# A helical minibinder against a DUF3859 protein

The target is a DUF3859 domain-containing protein from Lentisphaera, and the sequence used here may be just one domain of it.

Target: MARKKTTFKMLSYGVHSHWDKSSKELPKLKKFTWQIPARLNIEFGYVLNIKQARGKKLEFIIDHPDFIDEKTGDTAAPFRGEMYIRSNDWDFFLGDTLWSPIEDKVGTWTLTTKIEGETLVQKRFTITEDQGQFSDWKI

The binder is an 82-residue minibinder whose interface comes from two helices and the loop between them.

Starting design: MKSKEEKKKVLEEFLRRISRIFYYARKEAREVYEELKEIAEDDEDKDVFTEELVKNAIKNLLEKLEENLEEAYEDYLKKLKQ

Predicted structure:
Amino acid sequence: MARKKTTFKMLSYGVHSHWDKSSKELPKLKKFTWQIPARLNIEFGYVLNIKQARGKKLEFIIDHPDFIDEKTGDTAAPFRGEMYIRSNDWDFFLGDTLWSPIEDKVGTWTLTTKIEGETLVQKRFTITEDQGQFSDWKI
Amino acid sequence: MKSKEEKKKVLEEFLRRISRIFYYARKEAREVYEELKEIAEDDEDKDVFTEELVKNAIKNLLEKLEENLEEAYEDYLKKLKQ
């Protein structure tokens, strides 16, 4: 039995508007960039359109700089999650919103998306101290 | 209300703002180009680089440029009327 092959394409990457979990809309992209300013409430990440993957397991991993997990008092582990894909044509956002304290979020954030154990995307964002790397031209 | 000299000053400020807007747009366009070029040339990223990604990057730049120019012009008109 021949089945259609799972495919994907990246639609965007960079700084996004704050994601409203009550909305079905994806966050709106503000700037295409792998360089993210270390500011509170900055949302960054990428959007993938994924086709022909209904019923397959998606796994995601966010490797982040070392910071302390407030609940355990230990260095926070990578953020991980998994889900089963419900649609054969789906836009998936992977990212995070920066929070206090901001200083320990500076560094490399590696975002990985896998389907059925195979890596689709692994991309690095660099969170840097906000020293005039402002992407907003509204002057 | 405003003298000819005051109107000239307001116009000059607007034109300098326009110049800055294009400077930042050009700077951002170059940064995006270099990033997309790296994706296109990386064997690990071949499935990531698509014409749709390029289209969306261009659309984002055009929308930002339009918004910034419109805002600059509206501000210029307000200052002329003050």

The site on the target takes in strand residues 8–13, 30–32 and 119–124, the loop residues flanking 30–32, and the C-terminal tail around W137. All structures, and the effects of all sequence changes, come from a model's predictions rather than from measurement. Each mutant is built on the best design so far, the incumbent, and compared with it.

## Helix 1 and the target's aromatic residues

The first mutant, A25K with E35R, is computed to be strongly unfavorable. In the starting design, binder A25 rests against target W137, while E35 hydrogen-bonds to target Y13 and the backbone of W34 and packs against T33 and W34. The mutant cannot be placed with confidence, so its contacts are unknown. Lysine may be too long for the space beside the tryptophan, and arginine cannot accept hydrogen bonds as a carboxylate does.

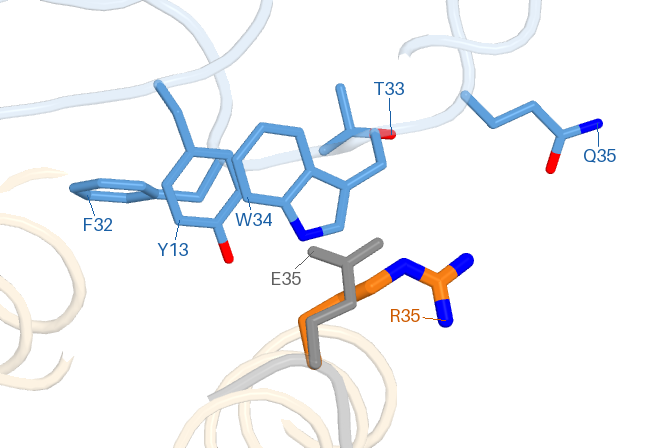
E35R near target Y13, F32, T33 and W34, with the old side chain gray, the new one orange and the target's residues blue. Only one of the repeated predictions is pictured each time, with dashes for its possible hydrogen bonds; some don't hold up in repeat predictions, and the text doesn't count them.

With E28V and E35Y, predicted affinity falls steeply, again without a reliable pose. Binder E28 lies against target K31 and W137 and hydrogen-bonds to the latter, which a valine side chain cannot do. Tyrosine puts a bulky ring into the polar network at 35. Both mutants so far remove E35, suggesting that it matters, though neither isolates it.

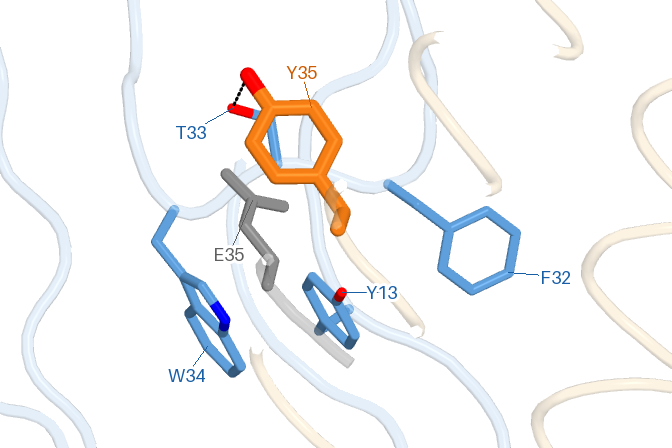
E35Y with target Y13, F32, T33 and W34.

A25G, E38K and D47V together come out ahead in the prediction and give a new incumbent. G25 only grazes target W137, and K38 reaches target W34, which E38 did not steadily touch, despite the like charge of target R124 nearby. Where D47 lay against target F8, V47 packs on M10 and K123. Binder E35 and L36 also gain contact with target F32, and D42 forms a salt bridge with target R124, although a few other packing contacts go. Valine plausibly suits the methionine and the lysine's aliphatic stem, but the credit belongs to the trio.

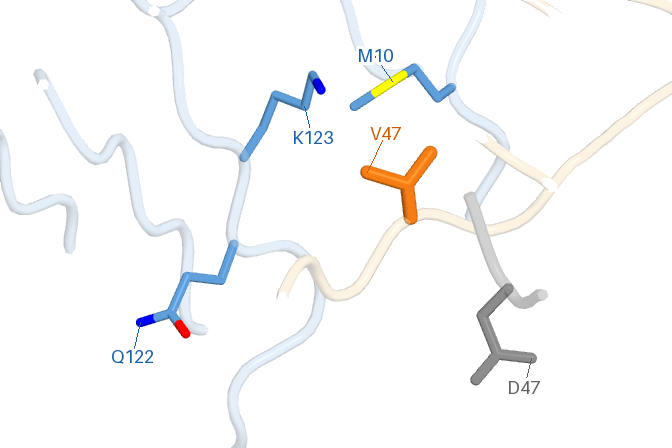
D47V with target M10, Q122 and K123, the old binder superposed on the new pose.

## The connecting loop and helix 2

Combining D42N, K46G and I58F is predicted to be highly deleterious, and no dependable complex emerges. Asparagine removes the charge that binder D42 offers target R124. Binder K46 packs along target T119, L120 and Q122, hydrogen-bonds to the T119 backbone, and pairs main chain to main chain with Q122. Glycine gives up the side chain and may loosen the loop. Binder I58 has no steady target contact, so any effect there is probably indirect.

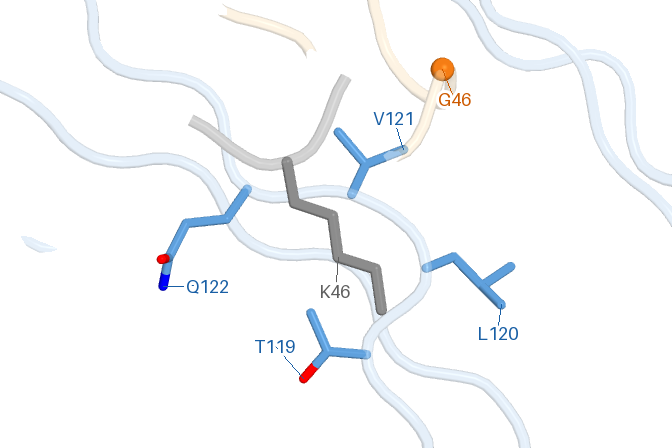
K46G with target T119 to Q122, the mutant superposed on the earlier design's pose.

D42N returns with N60A and N68Q, and the set is predicted to be neutral. N42 loses the bridge to target R124, A60 keeps its packing on target L29 without the backbone hydrogen bond N60 made there, and Q68 sits on target W137 as N68 did. Helix 1 gains contacts with the target's tail while E35 loses some. The incumbent stays, and D42N looks an unlikely sole cause of the previous collapse.

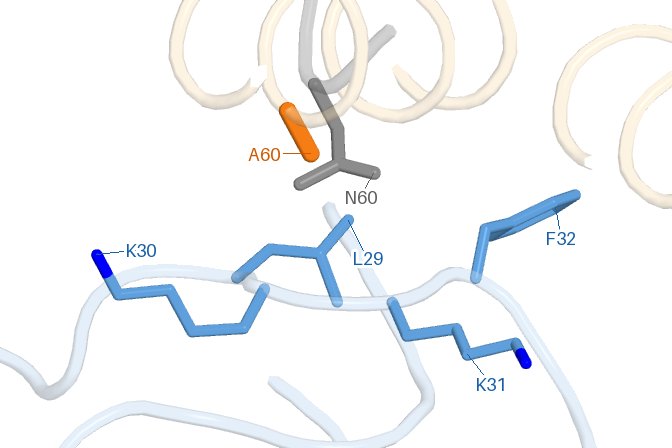
N60A beside target L29, K30, K31 and F32.

The mutant carrying I21V, K46G and I58F comes out far behind in the prediction. Valine shortens a binder side chain that touches target I139, and glycine again strips the lysine from the strand around target Q122. With no trustworthy pose to inspect, suspicion rests on the two replacements shared with the D42N, K46G and I58F mutant.

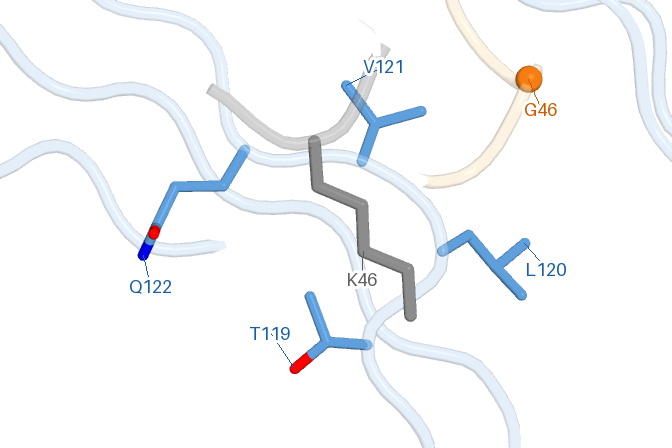
K46G overlaid on the earlier design's pose, with target T119, L120, V121 and Q122.

Predicted affinity falls sharply with E44Q, L65N and N68L, and the binder's placement becomes uncertain. Glutamine cannot keep E44's salt bridge to target R124. Binder L65 and N68 both pack on target W137, so the other two replacements swap the polar and hydrophobic positions against its ring. Asparagine is probably a poor substitute for leucine there, but any of the three could contribute.

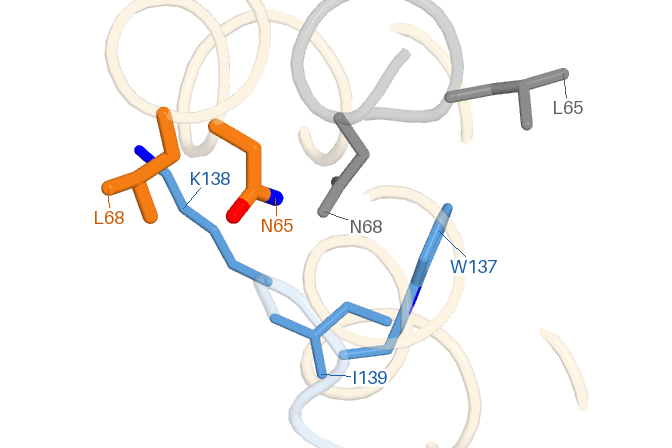
N68L and L65N overlaid on the earlier design's pose, with target W137, K138 and I139.

I21V and K46G, this time on their own, are computed to be very unfavorable. No convincing pose forms, so I58F is not needed for such a loss. Valine trims just one carbon near target I139, whereas glycine removes a whole side chain from target T119, L120 and Q122, making K46G the likelier cause.

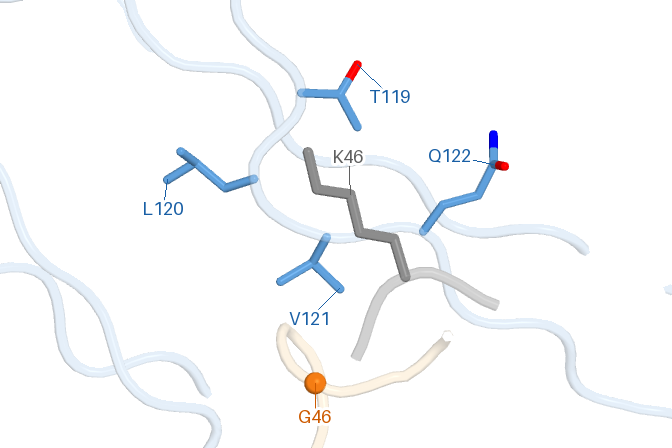
K46G against target residues 119–122, shown in the earlier design's pose.

The pair E52M and N68E is predicted to be severely deleterious, with the binding mode left unresolved. Binder E52 bridges to target K9 and packs on L11, and methionine could preserve only the packing. Glutamate at 68 puts a charge against target W137, where the similarly sized but neutral glutamine seemed tolerated. Either change in charge could be responsible.

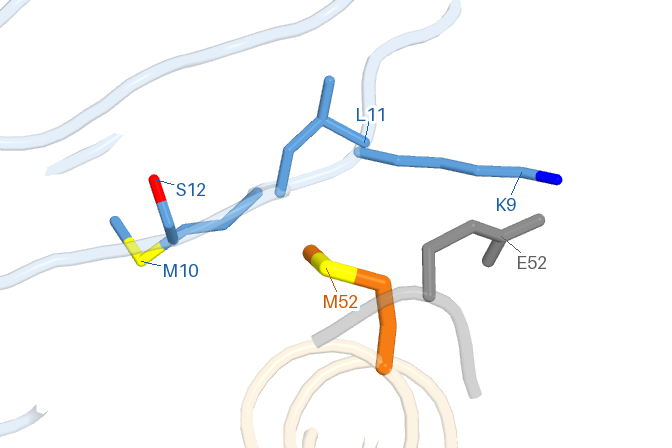
E52M with target K9, M10, L11 and S12, the mutant placed in the earlier design's pose.

Predicted affinity rises with K38R, N60A and L65I, and all three are carried forward. R38 stays on target W34, now near the like charge of K123. A60 again trades away a hydrogen bond while still touching target L29, and I65 keeps a hydrophobic side chain on target W137. Elsewhere, binder R17, Y24 and E28 gain packing on target I139, K138 and K31, respectively, while the loop loses some contacts with target R124 and T119. This mixed exchange does not clearly explain the gain.

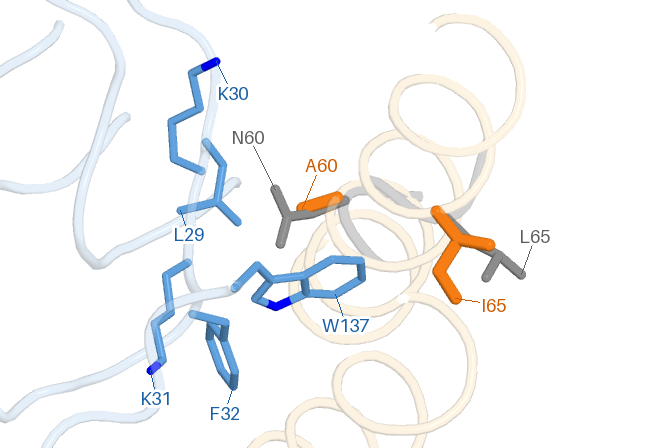
N60A and L65I with target L29 to F32 and W137.

## The rim of the site and the target's tail

K4P, S19K and V48E leave predicted affinity about where it was, so the incumbent stands. Binder positions 4 and 19 make no steady target contact before or after. V48 packs on target F8 and glutamate lets go of it, while binder V47 picks up target Y13. The F8 contact appears dispensable in this setting.

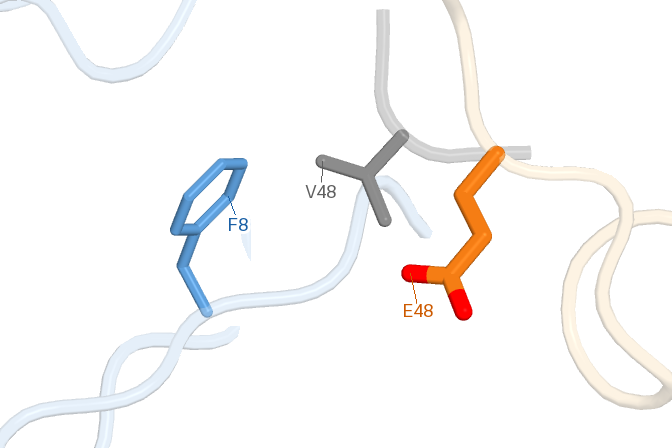
V48E and target F8.

R17K with I39Q is predicted to be beneficial and becomes the incumbent. K17 only brushes target I139, on which R17 packed. Q39 keeps isoleucine's contact with target Y13 and adds both packing and a hydrogen bond with target K123. The loop's D42 and E44 also regain contacts with target R124. An amide suits a position between a tyrosine and a lysine, so I39Q is the more plausible contributor, though it is not tested alone.

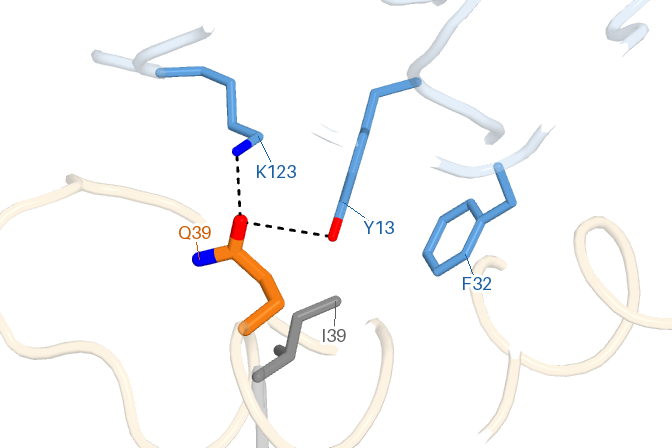
I39Q among target Y13, F32 and K123.

Introducing E63F and K64W is computed to be strongly unfavorable and leaves no credible pose. Binder E63 forms a salt bridge with target K28, and K64 hydrogen-bonds to the backbone of target K30 while lying along W137. Lysine can do both jobs with its flexible stem and charged tip. Two rigid aromatic rings probably forfeit these polar contacts and may crowd the site.

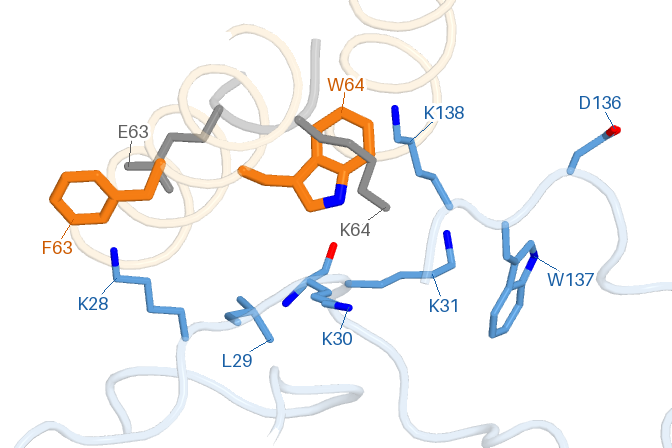
K64W and E63F with target K28 to K31 and D136 to K138.

## Between the strand edges and the tail

K46G, N68K and A72V together come out far behind in the prediction. Here there is a pose to read: G46 has no steady target contact, so even the main-chain bond to target Q122 is gone, and binder Q39 loses target K123. K68 still packs on target W137, and V72 makes a glancing contact with target I139 that A72 lacked. The damage seems centered on the loop, consistent with the other K46G mutants.

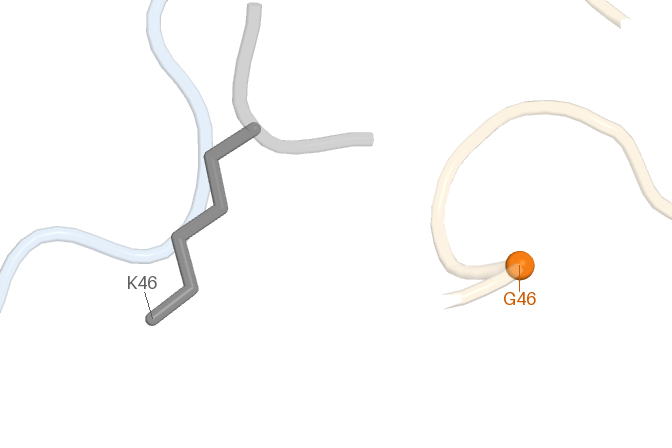
K46G, with the old binder superposed on the new pose and no target residue close enough to draw.

The combination of F14Y and I21V is computed to be favorable and takes over as incumbent. Binder position 14 has no steady target contact with either ring. V21 packs on target I139, where I21 had come to make only marginal contact with I139 and W137, and binder Y24 regains target K138. The smaller side chain may let the tail settle closer. Valine is evidently acceptable here, which further implicates K46G in the earlier mutants containing both.

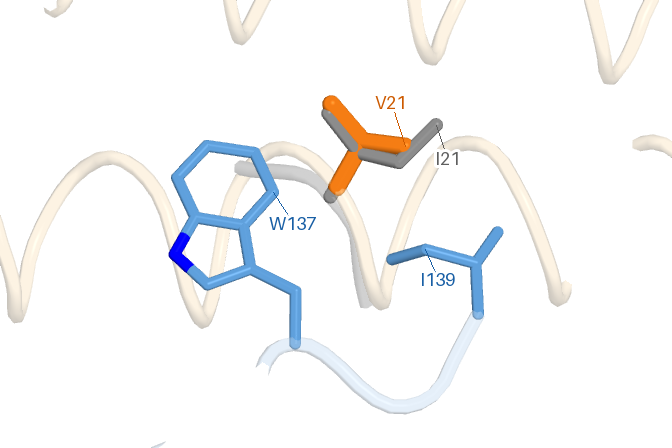
I21V with target W137 and I139.

With K46N and E52W, predicted affinity falls a long way. W52 packs on target K9 as well as the L11 that E52 touched, but N46 holds none of the lysine's contacts with target T119 and Q122, and binder R38 leaves target W34. Asparagine releases the strand just as glycine does, which suggests a need for lysine's reach or charge, although E52W may share the blame.

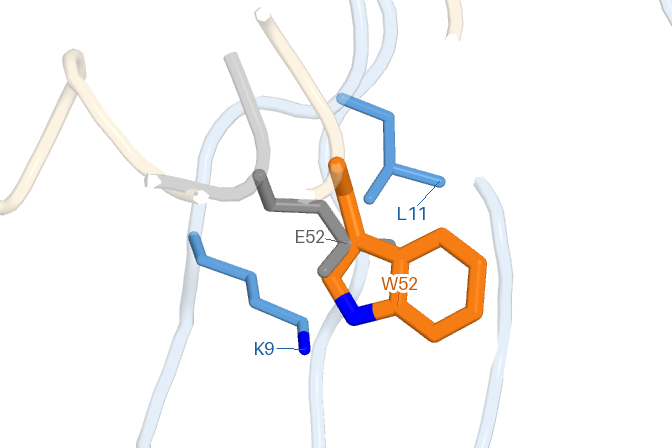
E52W with target K9 and L11.

## What the target asks of a binder

The best design overall is the F14Y and I21V mutant, which also inherits R17K, A25G, E38R, I39Q, D47V, N60A and L65I. It comes out far ahead of the start in the prediction, with a confidently modelled interface.

Final design: MKSKEEKKKVLEEYLRKISRVFYYGRKEAREVYEELKRQAEDDEDKVVFTEELVKNAIKALLEKIEENLEEAYEDYLKKLKQ

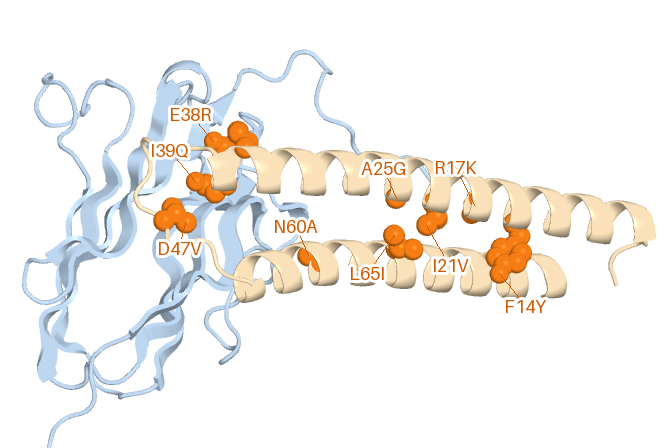
The final complex, with the target pale blue, the binder pale orange and side chains that differ from the start as orange spheres.

The predictions favor a binder that surrounds target W137, using hydrophobic side chains at 24, 61 and 65, a hydrogen bond from E28, the stem of K64 and a neutral amide at 68. Position 25 does well small, and valine at 21 suits target I139. On the strands, binder L36, L53, A57 and V47 cover target F32 and M10, while E35 and Q39 supply hydrogen bonds to target Y13. Acidic residues at 44, 45, 63 and 67 complement target R124, K123 and K28, although the bridge from binder D42 seems optional.

The most consistent preference is for lysine at binder 46, lying along target T119 and Q122: every mutant that replaces it is predicted to be far worse, though each carries another replacement too. With the same caveat, the predictions argue against arginine or tyrosine at 35, aromatic rings at 63 and 64, asparagine at 65, and exchanging E52 for a large hydrophobic residue.